Interviewer: The binder covers a mixed surface: exposed strand edges, neighbouring loops and a helix with hydrophobic side chains on its face. That surface belongs to a YCII-related domain-containing protein from Actinomycetes.

The target sequence is: MEAMFAHMNALNNDLTSAGEWVEGRGLGGPSLVKTVRAASDGQRQVTDGPAQAGRILAGYWVVDVDSEERALEIAARASACPGPGGKPGTDPVEVHRIPEEPKQA

The starting design, a 71-residue minibinder, is: PRRRGGSKYRLAIPVSASDPPMIFFMREFFRLNHRFQRPGNQPLTPADQAEMKRILRERFDRFLEELRRAQ

A model of the two together, with the target as the first chain:
């Protein structure tokens, strides 16, 4: 746990110090996730777990950065978080650009 | 107070569904970070970081004990 905390805490501090941190949230584990689909009869179909097996969104940041390269660099650092046994991480991190709405007259 | 021109990205933090300790850690780290968030997105103080770590260690150790007992 120590290595995991130190890694994520250092990353978080770097983001906040650089003014790049916007928000972050922790989400529930697999037992707290439900997937919902509309049914043709107006009912809903609810299944436990994520829509795609093998993937759980545990948390996320929203970052404000000057380039996509910087966003990819941050994501790589998050991916490298050591596991509980202290082994280097390689979990994928999805990077989703959030387009700004233009200010048009 | 000059940081305006960047682009926003959502970074979805990695988890494998087959790694419950990693899922639990990431969830709890981000939940605690939100709880300890300071106005203006300022960095956490050393005292806040220490308290956050203490709480997370307690939660993580309890989670691991519960996981072991379920086996």
């Amino acid at each position: 746990m120590e290595a995991m905390f130190a890694h994520m805490n250092a990353l978080n501090n770097d983001l906040t110090s650089a003014g790049e941190w916007v928000e972050g949230r922790g989400l529930g584990g697999p037992s707290l996730v439900k997937t919902v689909r509309a049914a043709s009869d107006g009912q809903r179909q609810v299944t436990d777990g994520p829509a795609q097996a093998g993937r759980i969104l545990a948390g996320y940041w929203v970052v404000d950065v000057d380039s996509e390269e910087r966003a990819l660099e941050i994501a790589a650092r998050a991916s490298a978080c050591p596991g509980p046994g202290g082994k280097p991480g390689t979990d994928p991190v999805e990077v989703h650009r959030i387009p700004e709405e233009p200010k048009q007259a | 107070p000059r940081r305006r021109g960047g682009s926003k990205y959502r970074l979805a933090i990695p988890v494998s569904a087959s790694d419950p300790p990693m899922i639990f850690f990431m969830r709890e780290f981000f939940r605690l970070n939100h709880r300890f968030q300071r106005p203006g997105n300022q960095p956490l103080t050393p005292a806040d970081q220490a308290e956050m770590k203490r709480i997370l260690r307690e939660r993580f150790d309890r989670f691991l004990e519960e996981l072991r007992r379920a086996q």

Designer: The binder pairs a strand with the target's strands and lays two helices alongside. Every structure and binding effect here is a computed prediction, not a measurement. Each design is compared with the baseline, the strongest predicted binder so far.

Interviewer: Binder G6, in a loop, only grazes target D64, V65 and D66. What's the predicted outcome of G6→A?

Designer: An improvement, so it joins the baseline. Alanine makes the same faint contact, while binder R27 and H34 gain hydrogen bonds elsewhere. The local contacts don't explain the gain.

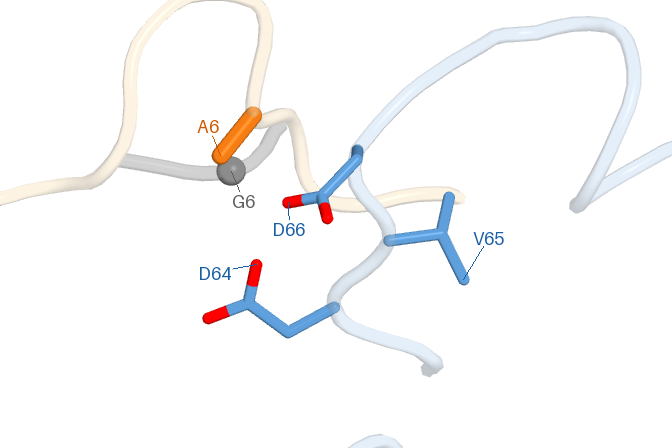
G6→A beside target D64, V65 and D66, with the old side chain gray, the new one orange and target residues blue. The close-ups each come from a single predicted structure, whose polar contacts are dashed; the description keeps to bonds found in a majority of the models.

Interviewer: F30, in the binder's first helix, rests against target M8, W21, R25 and W61. Is binding predicted to be better with F30→A?

Designer: No, worse. Alanine only brushes target R25 and G26, probably leaving a hollow where the ring sat.

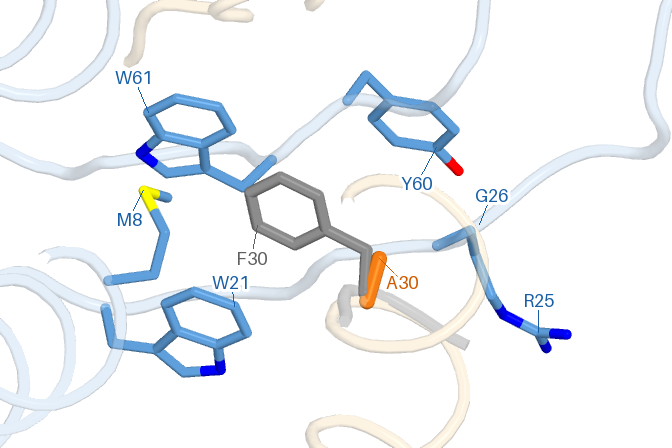
F30→A with target M8, W21, R25, G26, Y60 and W61.

Interviewer: In the binder's strand, Y9 pairs with target V63 and contacts V65, E68, A71, V95 and R97; A12 pairs with target E94. Do Y9→I and A12→V improve predicted affinity?

Designer: No, it is far poorer. The strand slips: I9 pairs with target W61, and V12 touches target R55 and E94 without the old backbone bond. This alignment seems to fit badly, though either replacement could be responsible.

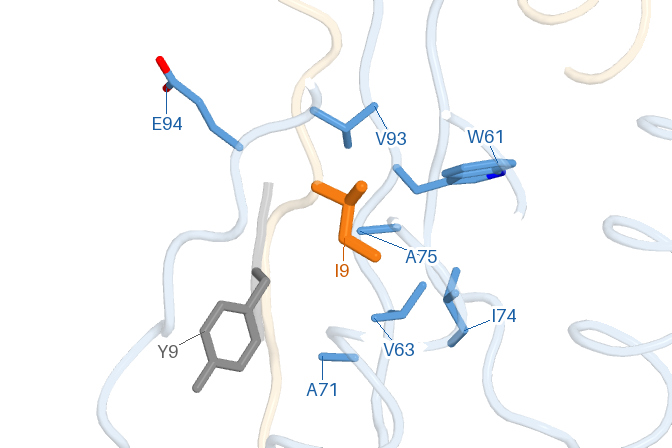
Y9→I, with the old binder overlaid on the new pose, near target W61, V63, I74, A75 and V93.

Interviewer: The binder's strand residue I13 pairs with target A58 and G59 and touches W61; its loop residue Q37 skims target W21 and V22. True or false: I13→V with Q37→R costs predicted binding.

Designer: False; it is retained, and the baseline stays. Valine keeps the backbone bonds but touches target G59 instead of W61, and arginine settles against target W21. Preserved pairing may explain the tolerance.

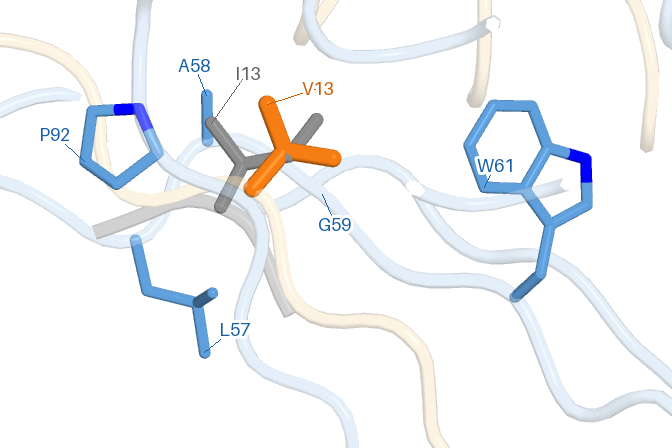
I13→V with target L57, A58, G59, W61 and P92.

Interviewer: In the binder's first helix, F25 covers target M1, M4, F5 and M8, and M26 also meets M8. Is the design predicted to bind worse after F25→I and M26→K?

Designer: Yes, far worse. Isoleucine reaches only target M1 and M4. Lysine leaves target M8 for M4, A58 and a salt bridge with D91. That bridge apparently cannot repay the lost hydrophobic cover, but the two effects aren't separable.

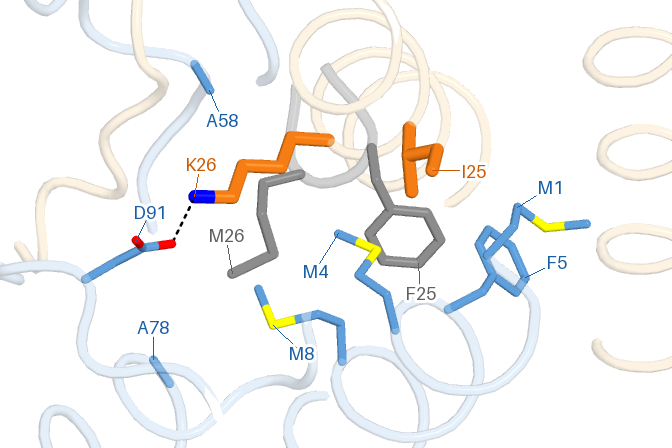
F25→I and M26→K with target M1, M4, F5, M8, A58 and D91.

Interviewer: Back to binder F30, lying among target M8, W21, R25 and W61. Claim: F30→K and the baseline are predicted to bind about equally. True or false?

Designer: False; the variant is far worse. Lysine loses the packing and brings a positive charge near target R25. Repulsion plausibly adds to the cost of removing the ring.

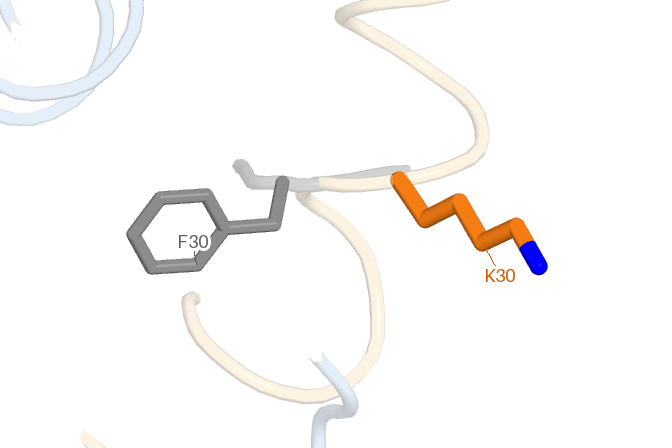
F30→K, with the old binder overlaid on the new pose and no target residue near enough to draw.

Interviewer: Its neighbour F29 sits against target F5, M8 and N9. What's the computed outcome of F29→Y?

Designer: No meaningful shift, so it isn't kept. The ring still meets target F5 and M8, and tyrosine hydrogen-bonds to N9 and the M8 backbone. Such bonds may only repay the cost of taking a hydroxyl out of water.

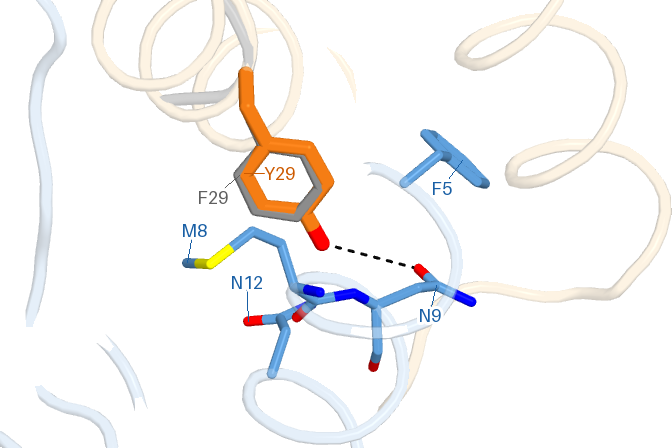
F29→Y with target F5, M8, N9 and N12.

Interviewer: In the binder's second helix, Q49 hydrogen-bonds to target N9 and L56 touches target F5. Do Q49→F and L56→N make predicted binding better?

Designer: No, worse. Phenylalanine lies against target N9 and N13 without the hydrogen bond, and polar asparagine now faces target F5. Both look like chemical mismatches, and either could explain the drop.

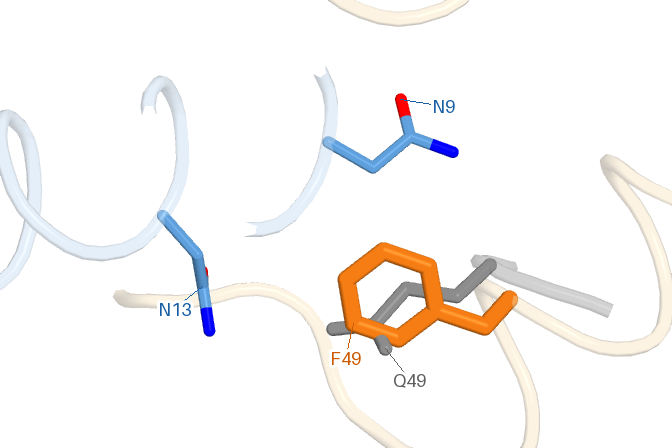
Q49→F with target N9 and N13.

Interviewer: K53, in the same helix, forms a salt bridge with target E2 and leans on F5. Does K53→T give better predicted affinity than the baseline?

Designer: No, poorer. Threonine keeps target F5 and hydrogen-bonds to N9, but that seems a weak substitute for the charge pair.

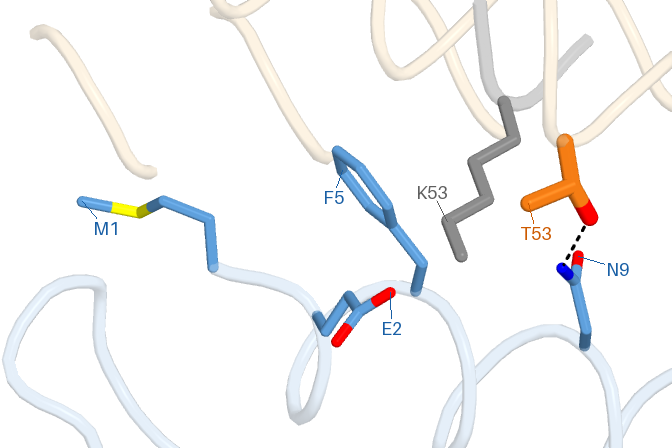
K53→T with target M1, E2, F5 and N9.

Interviewer: Binder I13 still pairs with target A58 and G59 and touches W61. R27, in the first helix, spans target G26 to G29 and A58, with several hydrogen bonds to their backbone. True or false: I13→V with R27→S costs predicted binding.

Designer: False; it gains, and both enter the baseline. Valine keeps its pairing, serine retains just a bond to target L27's backbone, and binder P14 picks up target R55 and E94. I13→V was neutral with its earlier partner, hinting that shedding the long arginine helps, but R27→S is never tested alone.

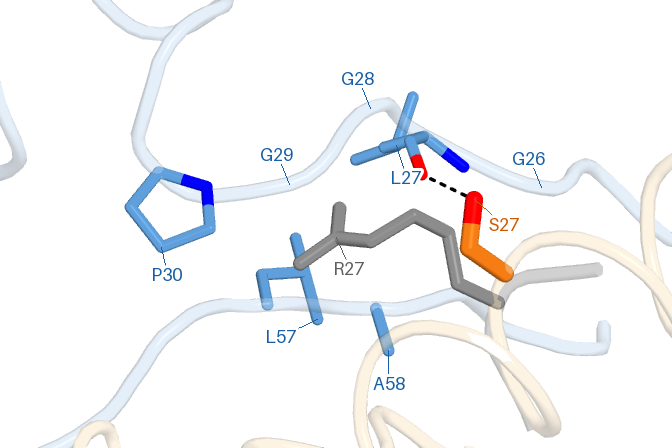
R27→S with target G26, L27, G28, G29 and A58.

Interviewer: Binder M22, in the first helix, touches target M4, G83 and P84. R57, in the second, touches target M1 and forms a salt bridge with E2. Is predicted binding worse after M22→F and R57→D?

Designer: No, about the same, and neither is kept. Phenylalanine adds target C81 and P82, while aspartate puts a negative charge near target E2. A gain and a loss may cancel, or both may matter little.

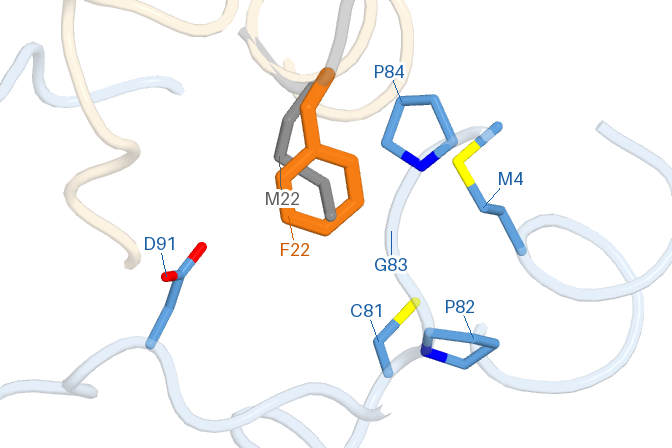
M22→F with target M4, C81, P82, G83 and P84.

Interviewer: The binder's strand residue K8 contacts target V22, V62, D64 and I98, with a salt bridge to E100. Its helix residue H34 touches target R25 and bonds to G24's backbone. Claim: K8→A with H34→R matches the baseline's predicted binding. True or false?

Designer: True, about equal, so the baseline stands. Alanine keeps only target I98, including the backbone pairing, and arginine lies against the like-charged target R25. Small packing gains elsewhere may compensate.

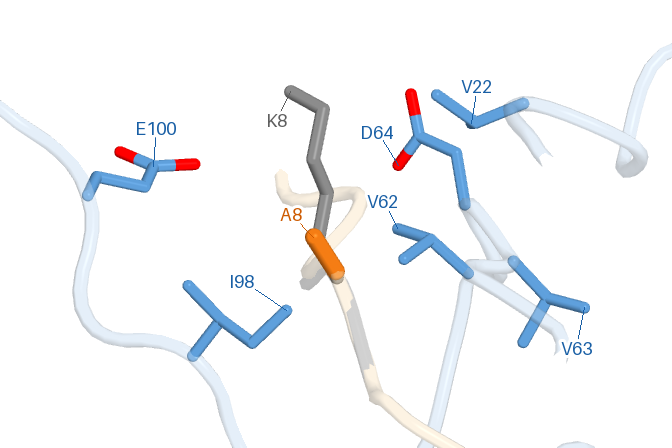
K8→A with target V22, V62, D64, I98 and E100.

Interviewer: The binder's loop residue S7 pairs with target V65 and hydrogen-bonds to R97. What's the predicted outcome of S7→R?

Designer: No real change, and it isn't adopted. Arginine keeps the backbone bond and lies along target R97. Water may soften the repulsion at this edge.

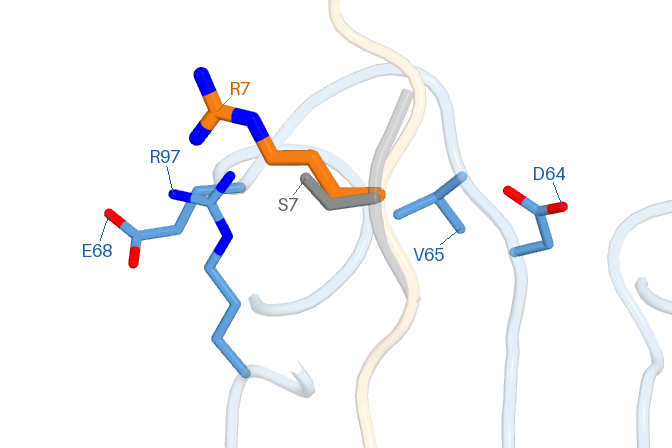
S7→R with target D64, V65, E68 and R97.

Interviewer: Next door, binder A6 hardly reaches target D64, V65 and D66. Is predicted binding better with A6→S?

Designer: No, about the same, so alanine stays. Serine hydrogen-bonds to target D64, which is probably worth little on a flexible loop.

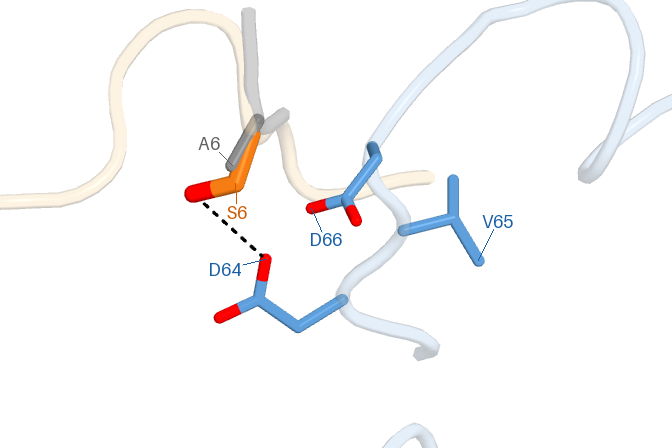
A6→S with target D64, V65 and D66.

Interviewer: The binder's strand residue P14 touches target R55 and E94, with a backbone bond to R55, and its Q37 now rests on target W21. Do P14→G and Q37→R improve predicted affinity?

Designer: Yes, and both join the baseline. Arginine stays on target W21. Glycine pairs with target E94, and the strand slides two residues, so binder L11 takes over pairing with target V63. Proline lacks a backbone NH, so removing it plausibly permits fuller pairing. Q37→R was neutral in its earlier combination, though neither replacement is isolated.

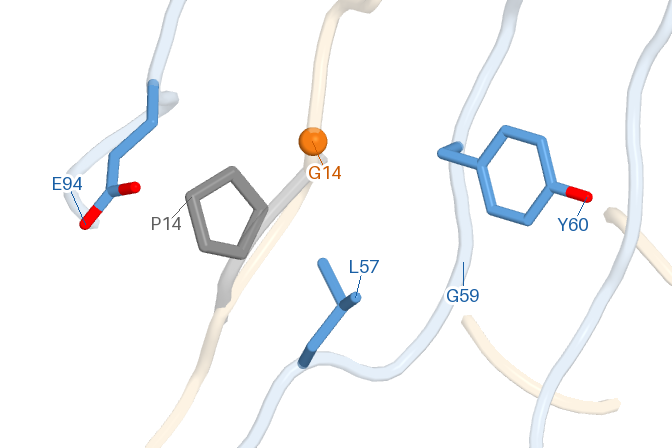
P14→G, with the old binder overlaid on the new pose, near target L57, G59, Y60 and E94.

Interviewer: Binder K8 now pairs with target V65, and F30 contacts target M8, R25, G59, Y60 and W61. True or false: K8→M with F30→L costs predicted binding.

Designer: True, some is lost. Methionine touches target D64 and V65 without the backbone bond, and leucine reaches only target G59 and W61. Underfilling that site would fit the other F30 results, but K8→M may contribute.

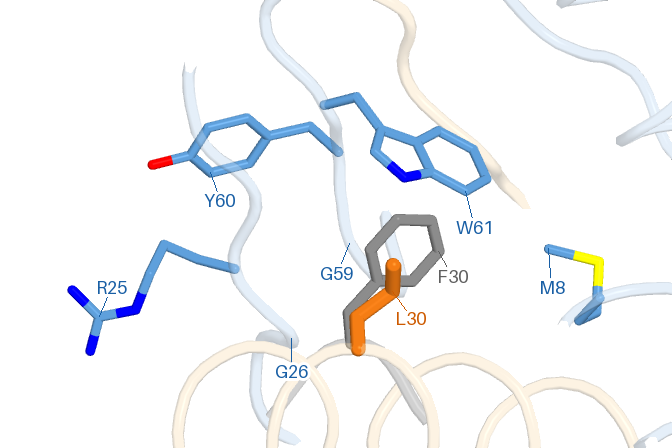
F30→L with target M8, R25, G59, Y60 and W61.

Interviewer: In the binder's strand, K8 pairs with target V65, while V15 pairs with target A58 and G59 and touches V93. Is predicted binding worse after K8→M and V15→H?

Designer: No, about the same, and neither is kept. The strand slides back, with methionine against target V22, V62, D64 and I98. Histidine pairs with target I56 and hydrogen-bonds to D91, and binder R2 and R3 form salt bridges with target D64 and D66. These may offset the contacts given up.

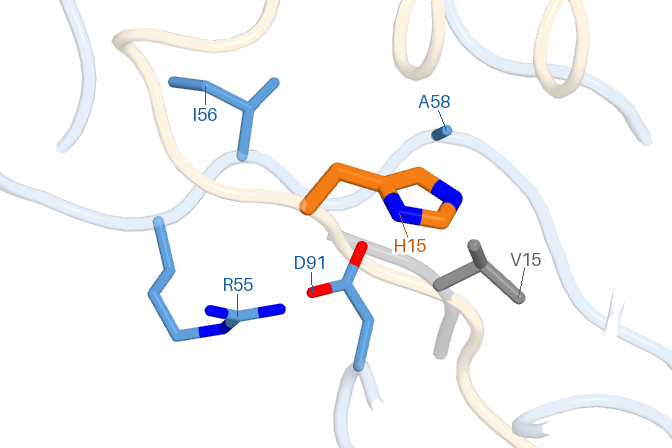
V15→H, with the old binder overlaid on the new pose, near target R55, I56, A58 and D91.

Interviewer: Which design comes out best overall?

Designer: The one carrying G6→A, I13→V, P14→G, R27→S and Q37→R. It is predicted to bind far better than the start, with a confidently modelled interface.

Its sequence is: PRRRGASKYRLAVGVSASDPPMIFFMSEFFRLNHRFRRPGNQPLTPADQAEMKRILRERFDRFLEELRRAQ

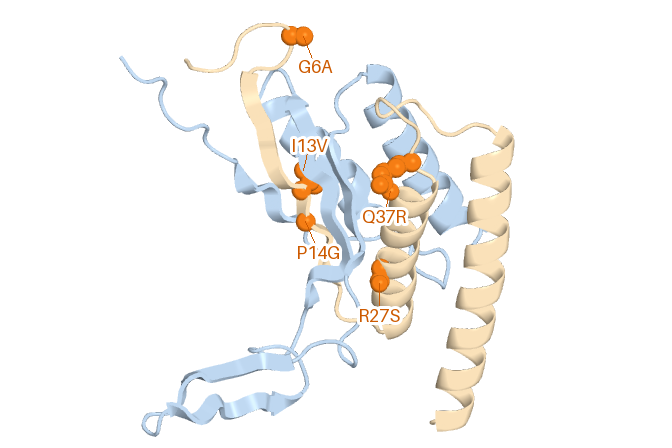
The final complex, with the target pale blue, the binder pale orange and side chains that differ from the start as orange spheres.

Interviewer: What does this target want from a binder?

Designer: The predictions favor a proline-free strand across binder positions 8 to 17, pairing with the target's strands on both sides, with hydrophobic L11, V13 and V15 facing target V95, W61 and V93. They favor a large aromatic ring at binder position 30, between target M8 and W61, and hydrophobic cover from binder F25, M26 and F29 over the target's first helix, with tyrosine acceptable at 29. A small serine appears to suit binder position 27. In the second helix, they favor K53 opposite target E2 and, less certainly, a polar Q49 by target N9 and a hydrophobic L56 on target F5.

They argue against shrinking or charging the binder's hydrophobic core, especially F30, and against expecting an extra hydrogen bond at the rim to pay off by itself.